# Swaps in a minibinder against sulfur carrier protein CysO

The target was sulfur carrier protein CysO from Chloroflexota.

Target sequence: MAKVRLAPVLRSFAGGSKIVNAQGDTLGALLTNLYQSYPSLKEQIQPEQELSRFVNVYVDDQDVRYLQGLETPVSESATVTLLPAMAGGR

Starting binder sequence: SEEAKAARALRILTARAIVLAKKRRNERMLEYLRAREGGENGEEIAAAIKGVEDDQEWLQELVDDHDERLRQ

Every structure and every verdict on binding here was computed rather than measured.

## p.Lys22Gln

Once p.Lys22Gln was made, the binder was predicted to grip the target more loosely than the starting design did. Lys22, in the binder's first helix, had only grazed the target's Asn56, Leu83, Pro84 and Arg90. The mutant could not be placed reliably, so the cause stayed unclear.

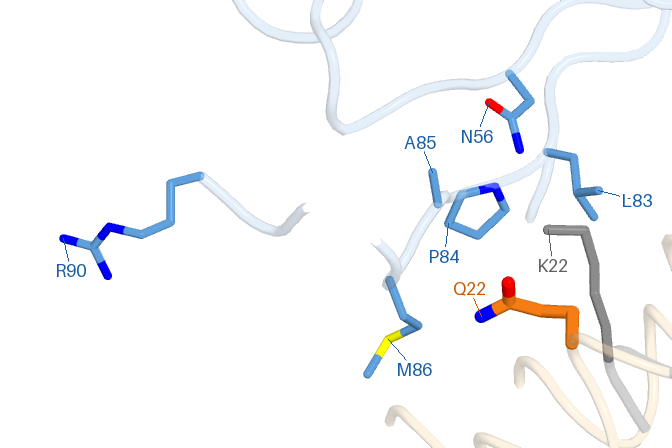
The p.Lys22Gln swap, with the old side chain gray, the new one orange and target residues, including Leu83 and Pro84, blue. Throughout, dashed lines are the polar contacts of just the one model drawn; the discussion ignores those that don't recur across predictions.

## p.Asp65Glu

When it came to p.Asp65Glu, predicted binding got worse. Asp65, in the binder's second helix, had formed a salt bridge with the target's Arg5. Glutamate kept the charge, so its extra length may have been the problem, but there was no dependable model to check.

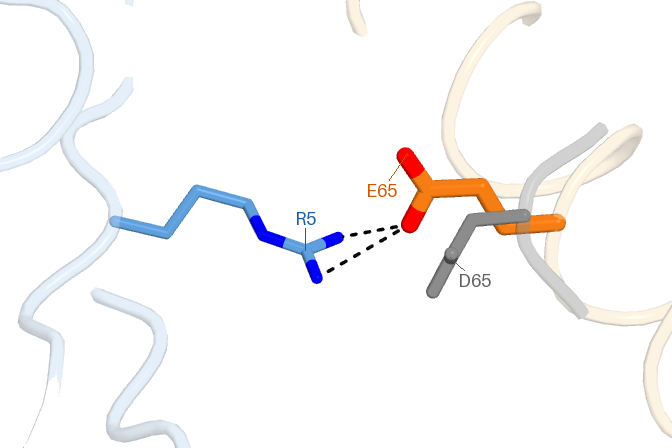
The p.Asp65Glu swap beside target Arg5.

## p.Ile18Val

By prediction, p.Ile18Val left the binder holding the target far more tightly, and this mutant became the parent sequence. Both side chains merely brushed the target's Tyr58 from the first helix, so their contacts did not explain the gain. Perhaps the smaller valine let the helix settle better.

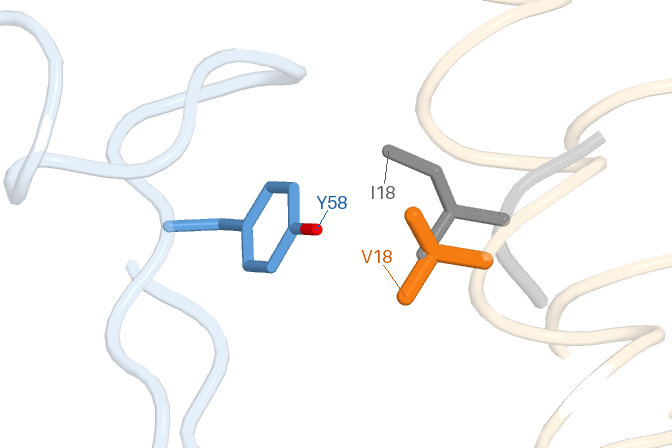
The p.Ile18Val swap beside target Tyr58.

## p.Lys22Trp

The p.Lys22Trp swap rendered the binder far less potent in predicted binding. In the parent sequence, binder Lys22 now lay against the target's Leu83 and hydrogen-bonded to its Pro84 backbone. Tryptophan gave no trustworthy arrangement, possibly because its large ring did not fit.

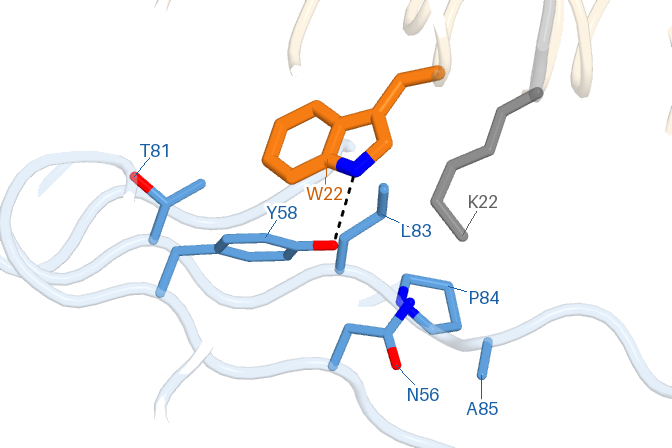
The p.Lys22Trp swap near target Tyr58, Leu83 and Pro84.

## p.Trp58Ile

With p.Trp58Ile in place, the modelled grip was far looser than that of the parent sequence. From the binder's second helix, Trp58 had covered the target's Arg5, Leu6, Ala7, Pro8, Thr81 and Leu83. The mutant found no convincing position, and isoleucine presumably could not span so broad a patch.

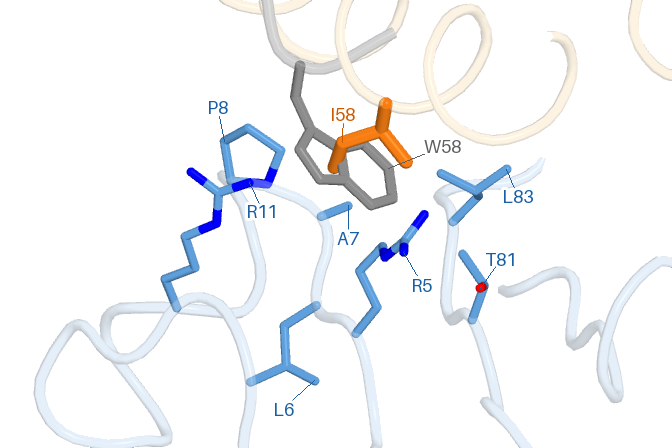
The p.Trp58Ile swap among target Arg5, Pro8, Thr81 and Leu83.

## p.Ala15Phe

As for p.Ala15Phe, computed binding got better, and the swap joined Val18 in the parent sequence. In the binder's first helix, Ala15 had reached only the target's Asp61, whereas phenylalanine also met its Tyr58 and Thr81. The ring seemed to fill unused space over the target's strands.

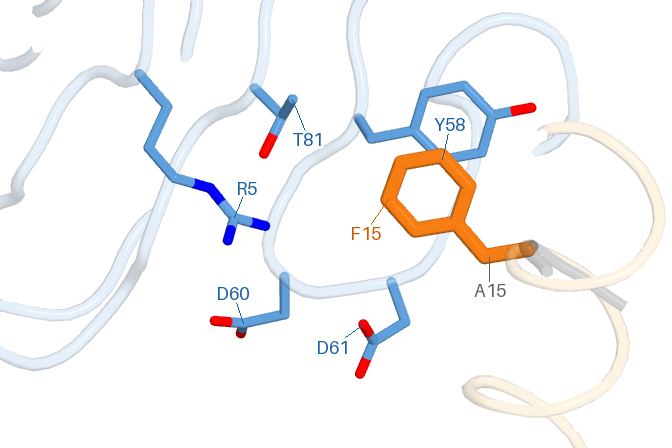
The p.Ala15Phe swap with target Tyr58, Asp61 and Thr81.

## p.Lys22Gln revisited

On this newer parent sequence, p.Lys22Gln was expected to leave the binder less tightly bound. Glutamine traded the contacts with target Leu83 and Pro84 for one with Met86, and binder Trp58 came off target Arg5. The new contact apparently did not cover the losses.

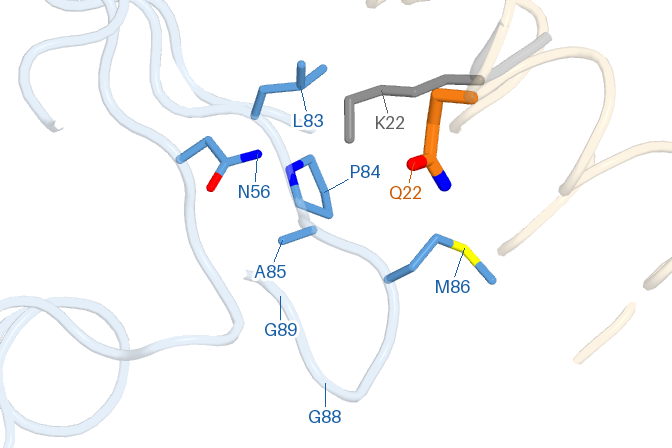
The p.Lys22Gln swap with target Leu83, Pro84 and Met86.

## p.Ala35Glu

The p.Ala35Glu swap made the binder neither more nor less potent in the prediction, and it was not kept. At this first-helix position, neither residue made lasting contact with the target, which probably explained the indifference.

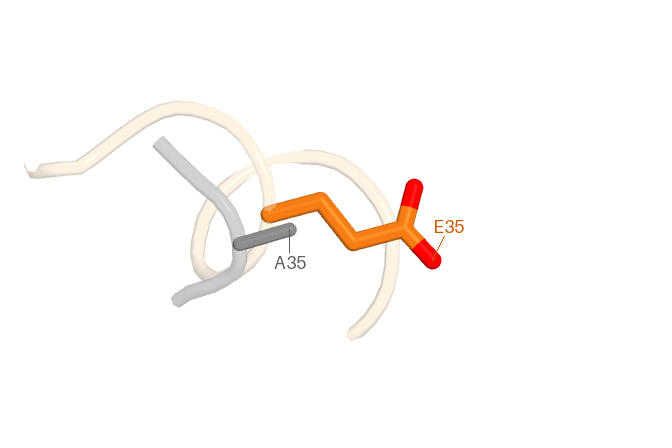
The p.Ala35Glu swap, with no target residue near enough to draw.

## p.Glu61Asp

Once p.Glu61Asp was introduced, the predicted grip loosened. Glu61, in the binder's second helix, had formed a salt bridge with target Lys18, which the shorter aspartate did not make. Binder Trp58 also lost target Arg5, while binder Arg69 came close to that same positive residue. Any of these changes could have contributed.

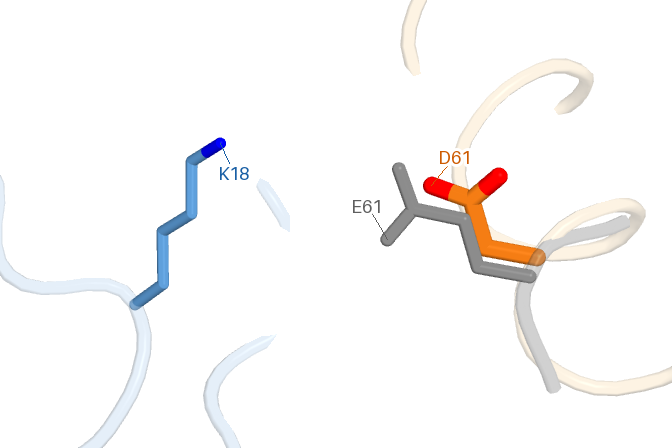
The p.Glu61Asp swap beside target Lys18.

## p.Arg11Asp

With p.Arg11Asp, modelled binding got much worse. Both residues rested against the target's Gln62 from the first helix, so the contacts alone gave no answer. A plausible cause was the new negative charge near the target's Asp61.

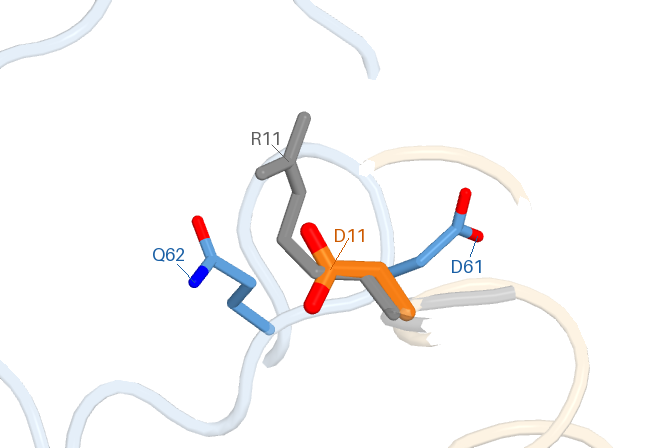
The p.Arg11Asp swap with target Asp61 and Gln62.

## p.Phe15Leu

According to the prediction, p.Phe15Leu left the binder far less tightly attached. Leucine still met the target's Tyr58 and Asp61 but missed Thr81, and binder Trp58 lost target Arg5. Hydrophobicity alone appeared insufficient without the reach of the flat ring.

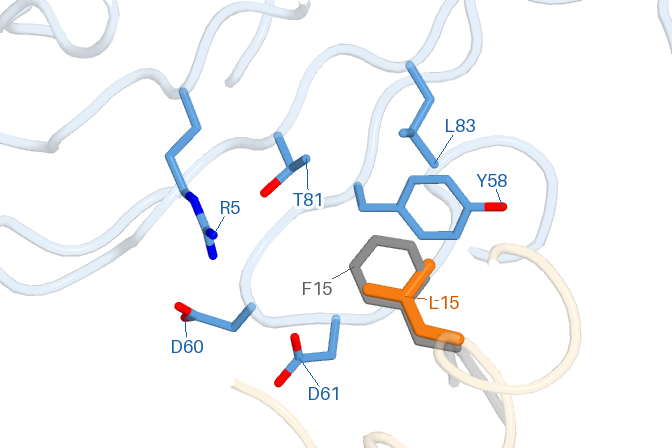
The p.Phe15Leu swap with target Tyr58, Asp61 and Thr81.

## p.Lys22His

The p.Lys22His swap left predicted binding potency about unchanged, and the parent sequence kept lysine. Histidine gave up the hydrogen bond to target Pro84 but held Leu83 and added Met86, while binder Leu62 gained target Arg5. The hydrogen bond therefore looked replaceable when packing was preserved.

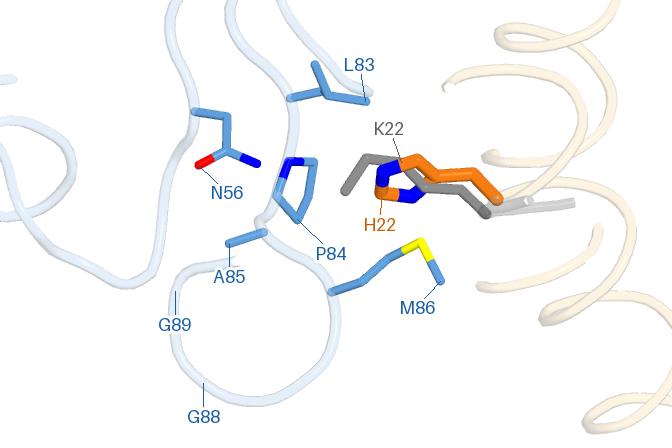
The p.Lys22His swap with target Leu83, Pro84 and Met86.

## p.Lys22Asp

After p.Lys22Asp, the binder was computed to grip far more loosely. Aspartate only skimmed the target's Leu83 and Pro84, and binder Trp58 lost target Arg5. A short carboxylate offers neither lysine's hydrocarbon stretch nor its hydrogen-bond donor, which likely accounted for the drop.

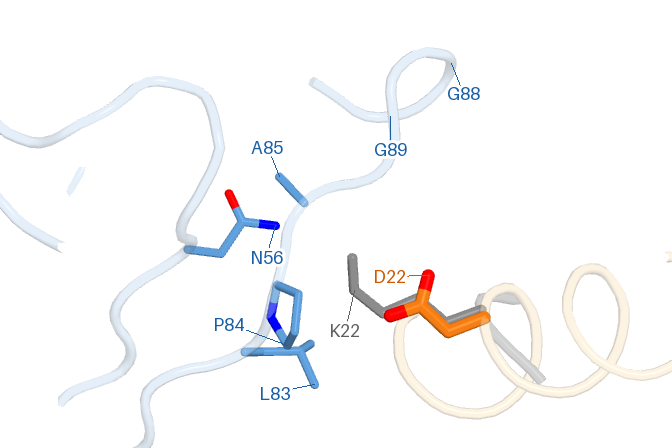
The p.Lys22Asp swap near target Leu83 and Pro84.

## p.Phe15Gln

In the case of p.Phe15Gln, predicted binding got far worse. No reliable complex emerged, but a polar amide was probably a poor substitute for the ring that had lain against the target's Tyr58, Asp61 and Thr81.

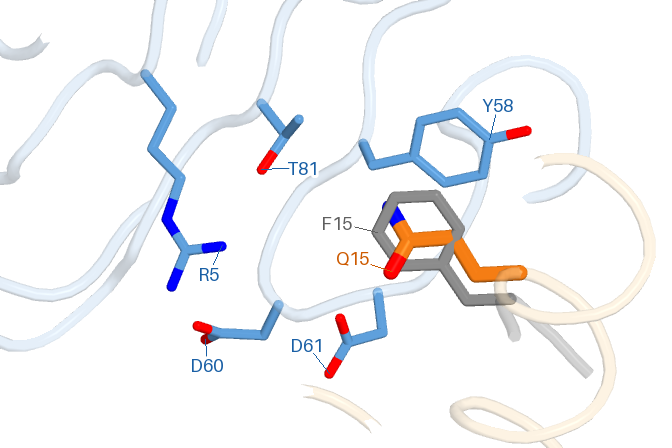
The p.Phe15Gln swap near target Tyr58, Asp61 and Thr81.

## p.Lys22Leu

In the model, p.Lys22Leu left the binder holding on much less tightly. Like glutamine at this position, leucine met target Met86 in place of Leu83 and Pro84. Binder Trp58 also lost target Arg5, and binder Glu61 its bridge to target Lys18. Across the variants, staying on Leu83 seemed to be what mattered.

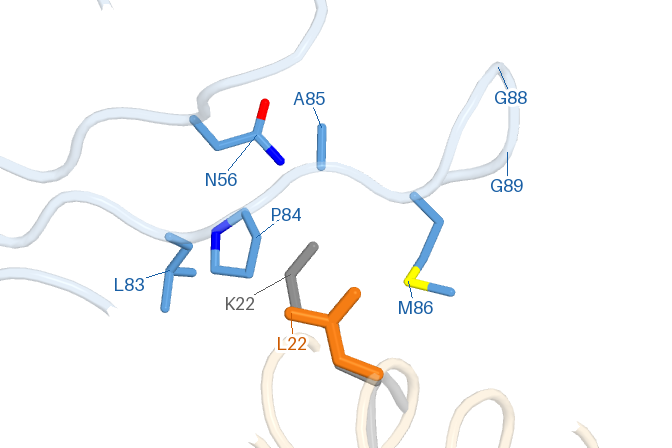
The p.Lys22Leu swap with target Leu83, Pro84 and Met86.

## p.Ile12Ala

The p.Ile12Ala swap rendered the binder far less potent in computed binding. Ile12, in its first helix, had hardly touched target Asp61, and alanine made no stable contact. However, binder Phe15 lost target Thr81, and binder Arg69 approached the like-charged target Arg5, although binder Leu62 gained contact with Arg5. Isoleucine may have been bracing its neighbours.

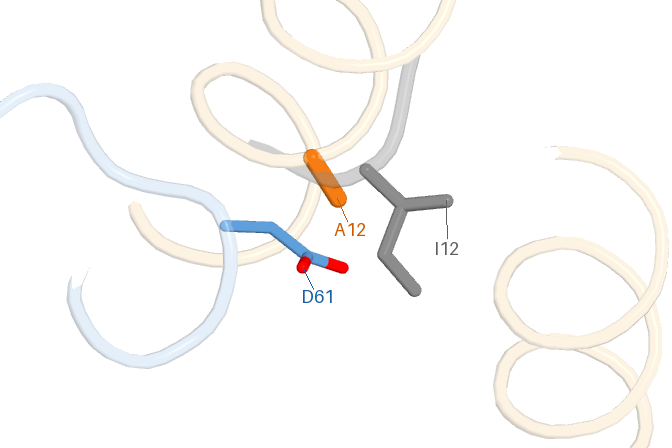
The p.Ile12Ala swap beside target Asp61.

## p.Asp55Phe

Once p.Asp55Phe was made, the binder was predicted to grip far more tightly, and the swap entered the parent sequence. In the second helix, aspartate had only grazed the target's Pro8 and Pro84, whereas phenylalanine nestled against Leu83, Pro84, Met86 and Ala87. That nonpolar patch presumably suited a ring better than a charge. Binder Arg25 also gained a hydrogen bond to the backbone of target Ala85, and binder Leu62 settled onto target Arg5.

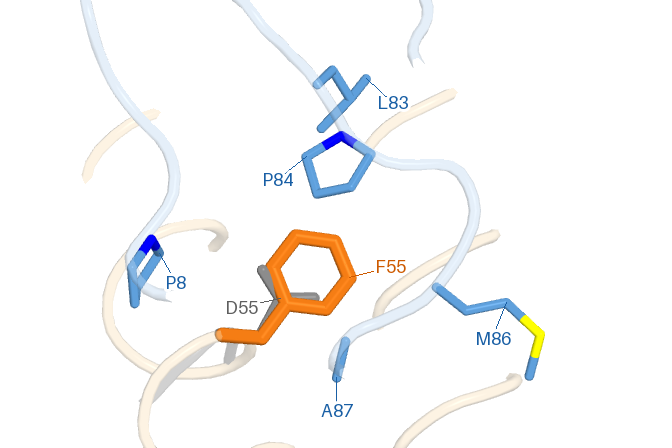
The p.Asp55Phe swap with target Leu83, Pro84, Met86 and Ala87.

## p.Glu61His

When it came to p.Glu61His, predicted binding stayed about where it was, and the swap was not carried forward. Histidine lost the salt bridge to target Lys18 and found no steady replacement. The bridge thus seemed dispensable here, suggesting that aspartate's earlier penalty owed something to the accompanying changes around target Arg5.

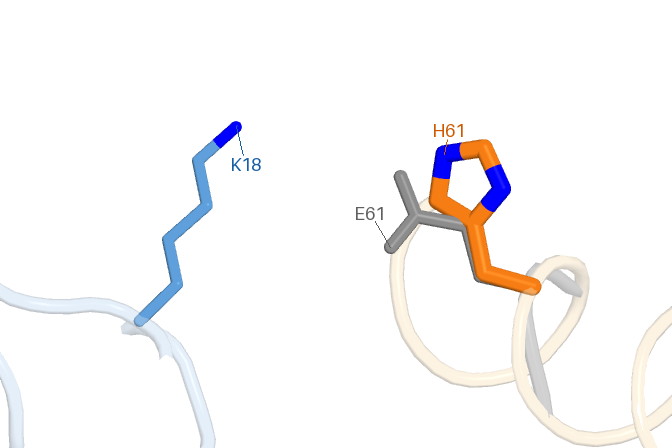
The p.Glu61His swap beside target Lys18.

## p.Leu62Lys

The p.Leu62Lys swap was expected to leave the binder far less tightly bound. Leu62, in the binder's second helix, had leaned on the target's Arg5. The mutant's placement was uncertain, but repulsion between lysine and that arginine was a reasonable explanation.

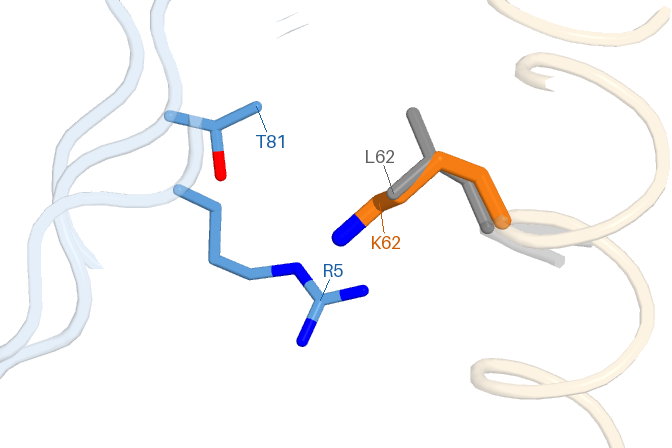
The p.Leu62Lys swap near target Arg5 and Thr81.

## The design with p.Ala15Phe, p.Ile18Val and p.Asp55Phe

The best design carried these three swaps. It was predicted to bind far better than the starting one, with a confidently modelled interface.

Final binder sequence: SEEAKAARALRILTFRAVVLAKKRRNERMLEYLRAREGGENGEEIAAAIKGVEDFQEWLQELVDDHDERLRQ

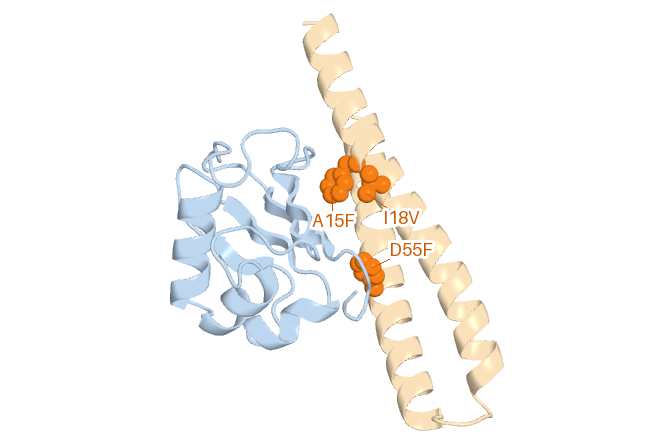
The whole final complex, with the target pale blue, the binder pale orange and the side chains that differ from the start as orange spheres.

The predictions favored a binder built around three aromatic residues. Phe15 lay on the target's Tyr58, Asp61 and Thr81, Phe55 on its Leu83, Pro84, Met86 and Ala87, and Trp58 across its Arg5 to Pro8, Thr81 and Leu83. They also favored valine over isoleucine at binder position 18, isoleucine over alanine at 12, and a residue at 22 that stayed on target Leu83, as lysine and histidine did.

Around that core, binder Asp65 and Leu62 engaged target Arg5, and binder Arg11 rested on target Gln62. Binder Arg25, Asp54 and Arg69 met target Ala85, Pro8 and Asp61, respectively, but were never varied. Histidine was tolerated at binder position 61, as was glutamate at 35.

The predictions argued against the nonaromatic replacements tried at binder positions 15 and 58, a negative charge at 11, a positive one at 62, and glutamine, leucine, aspartate or tryptophan at 22. They also disfavored lengthening the acid at 65 or shortening the one at 61, even though both swaps preserved the charge.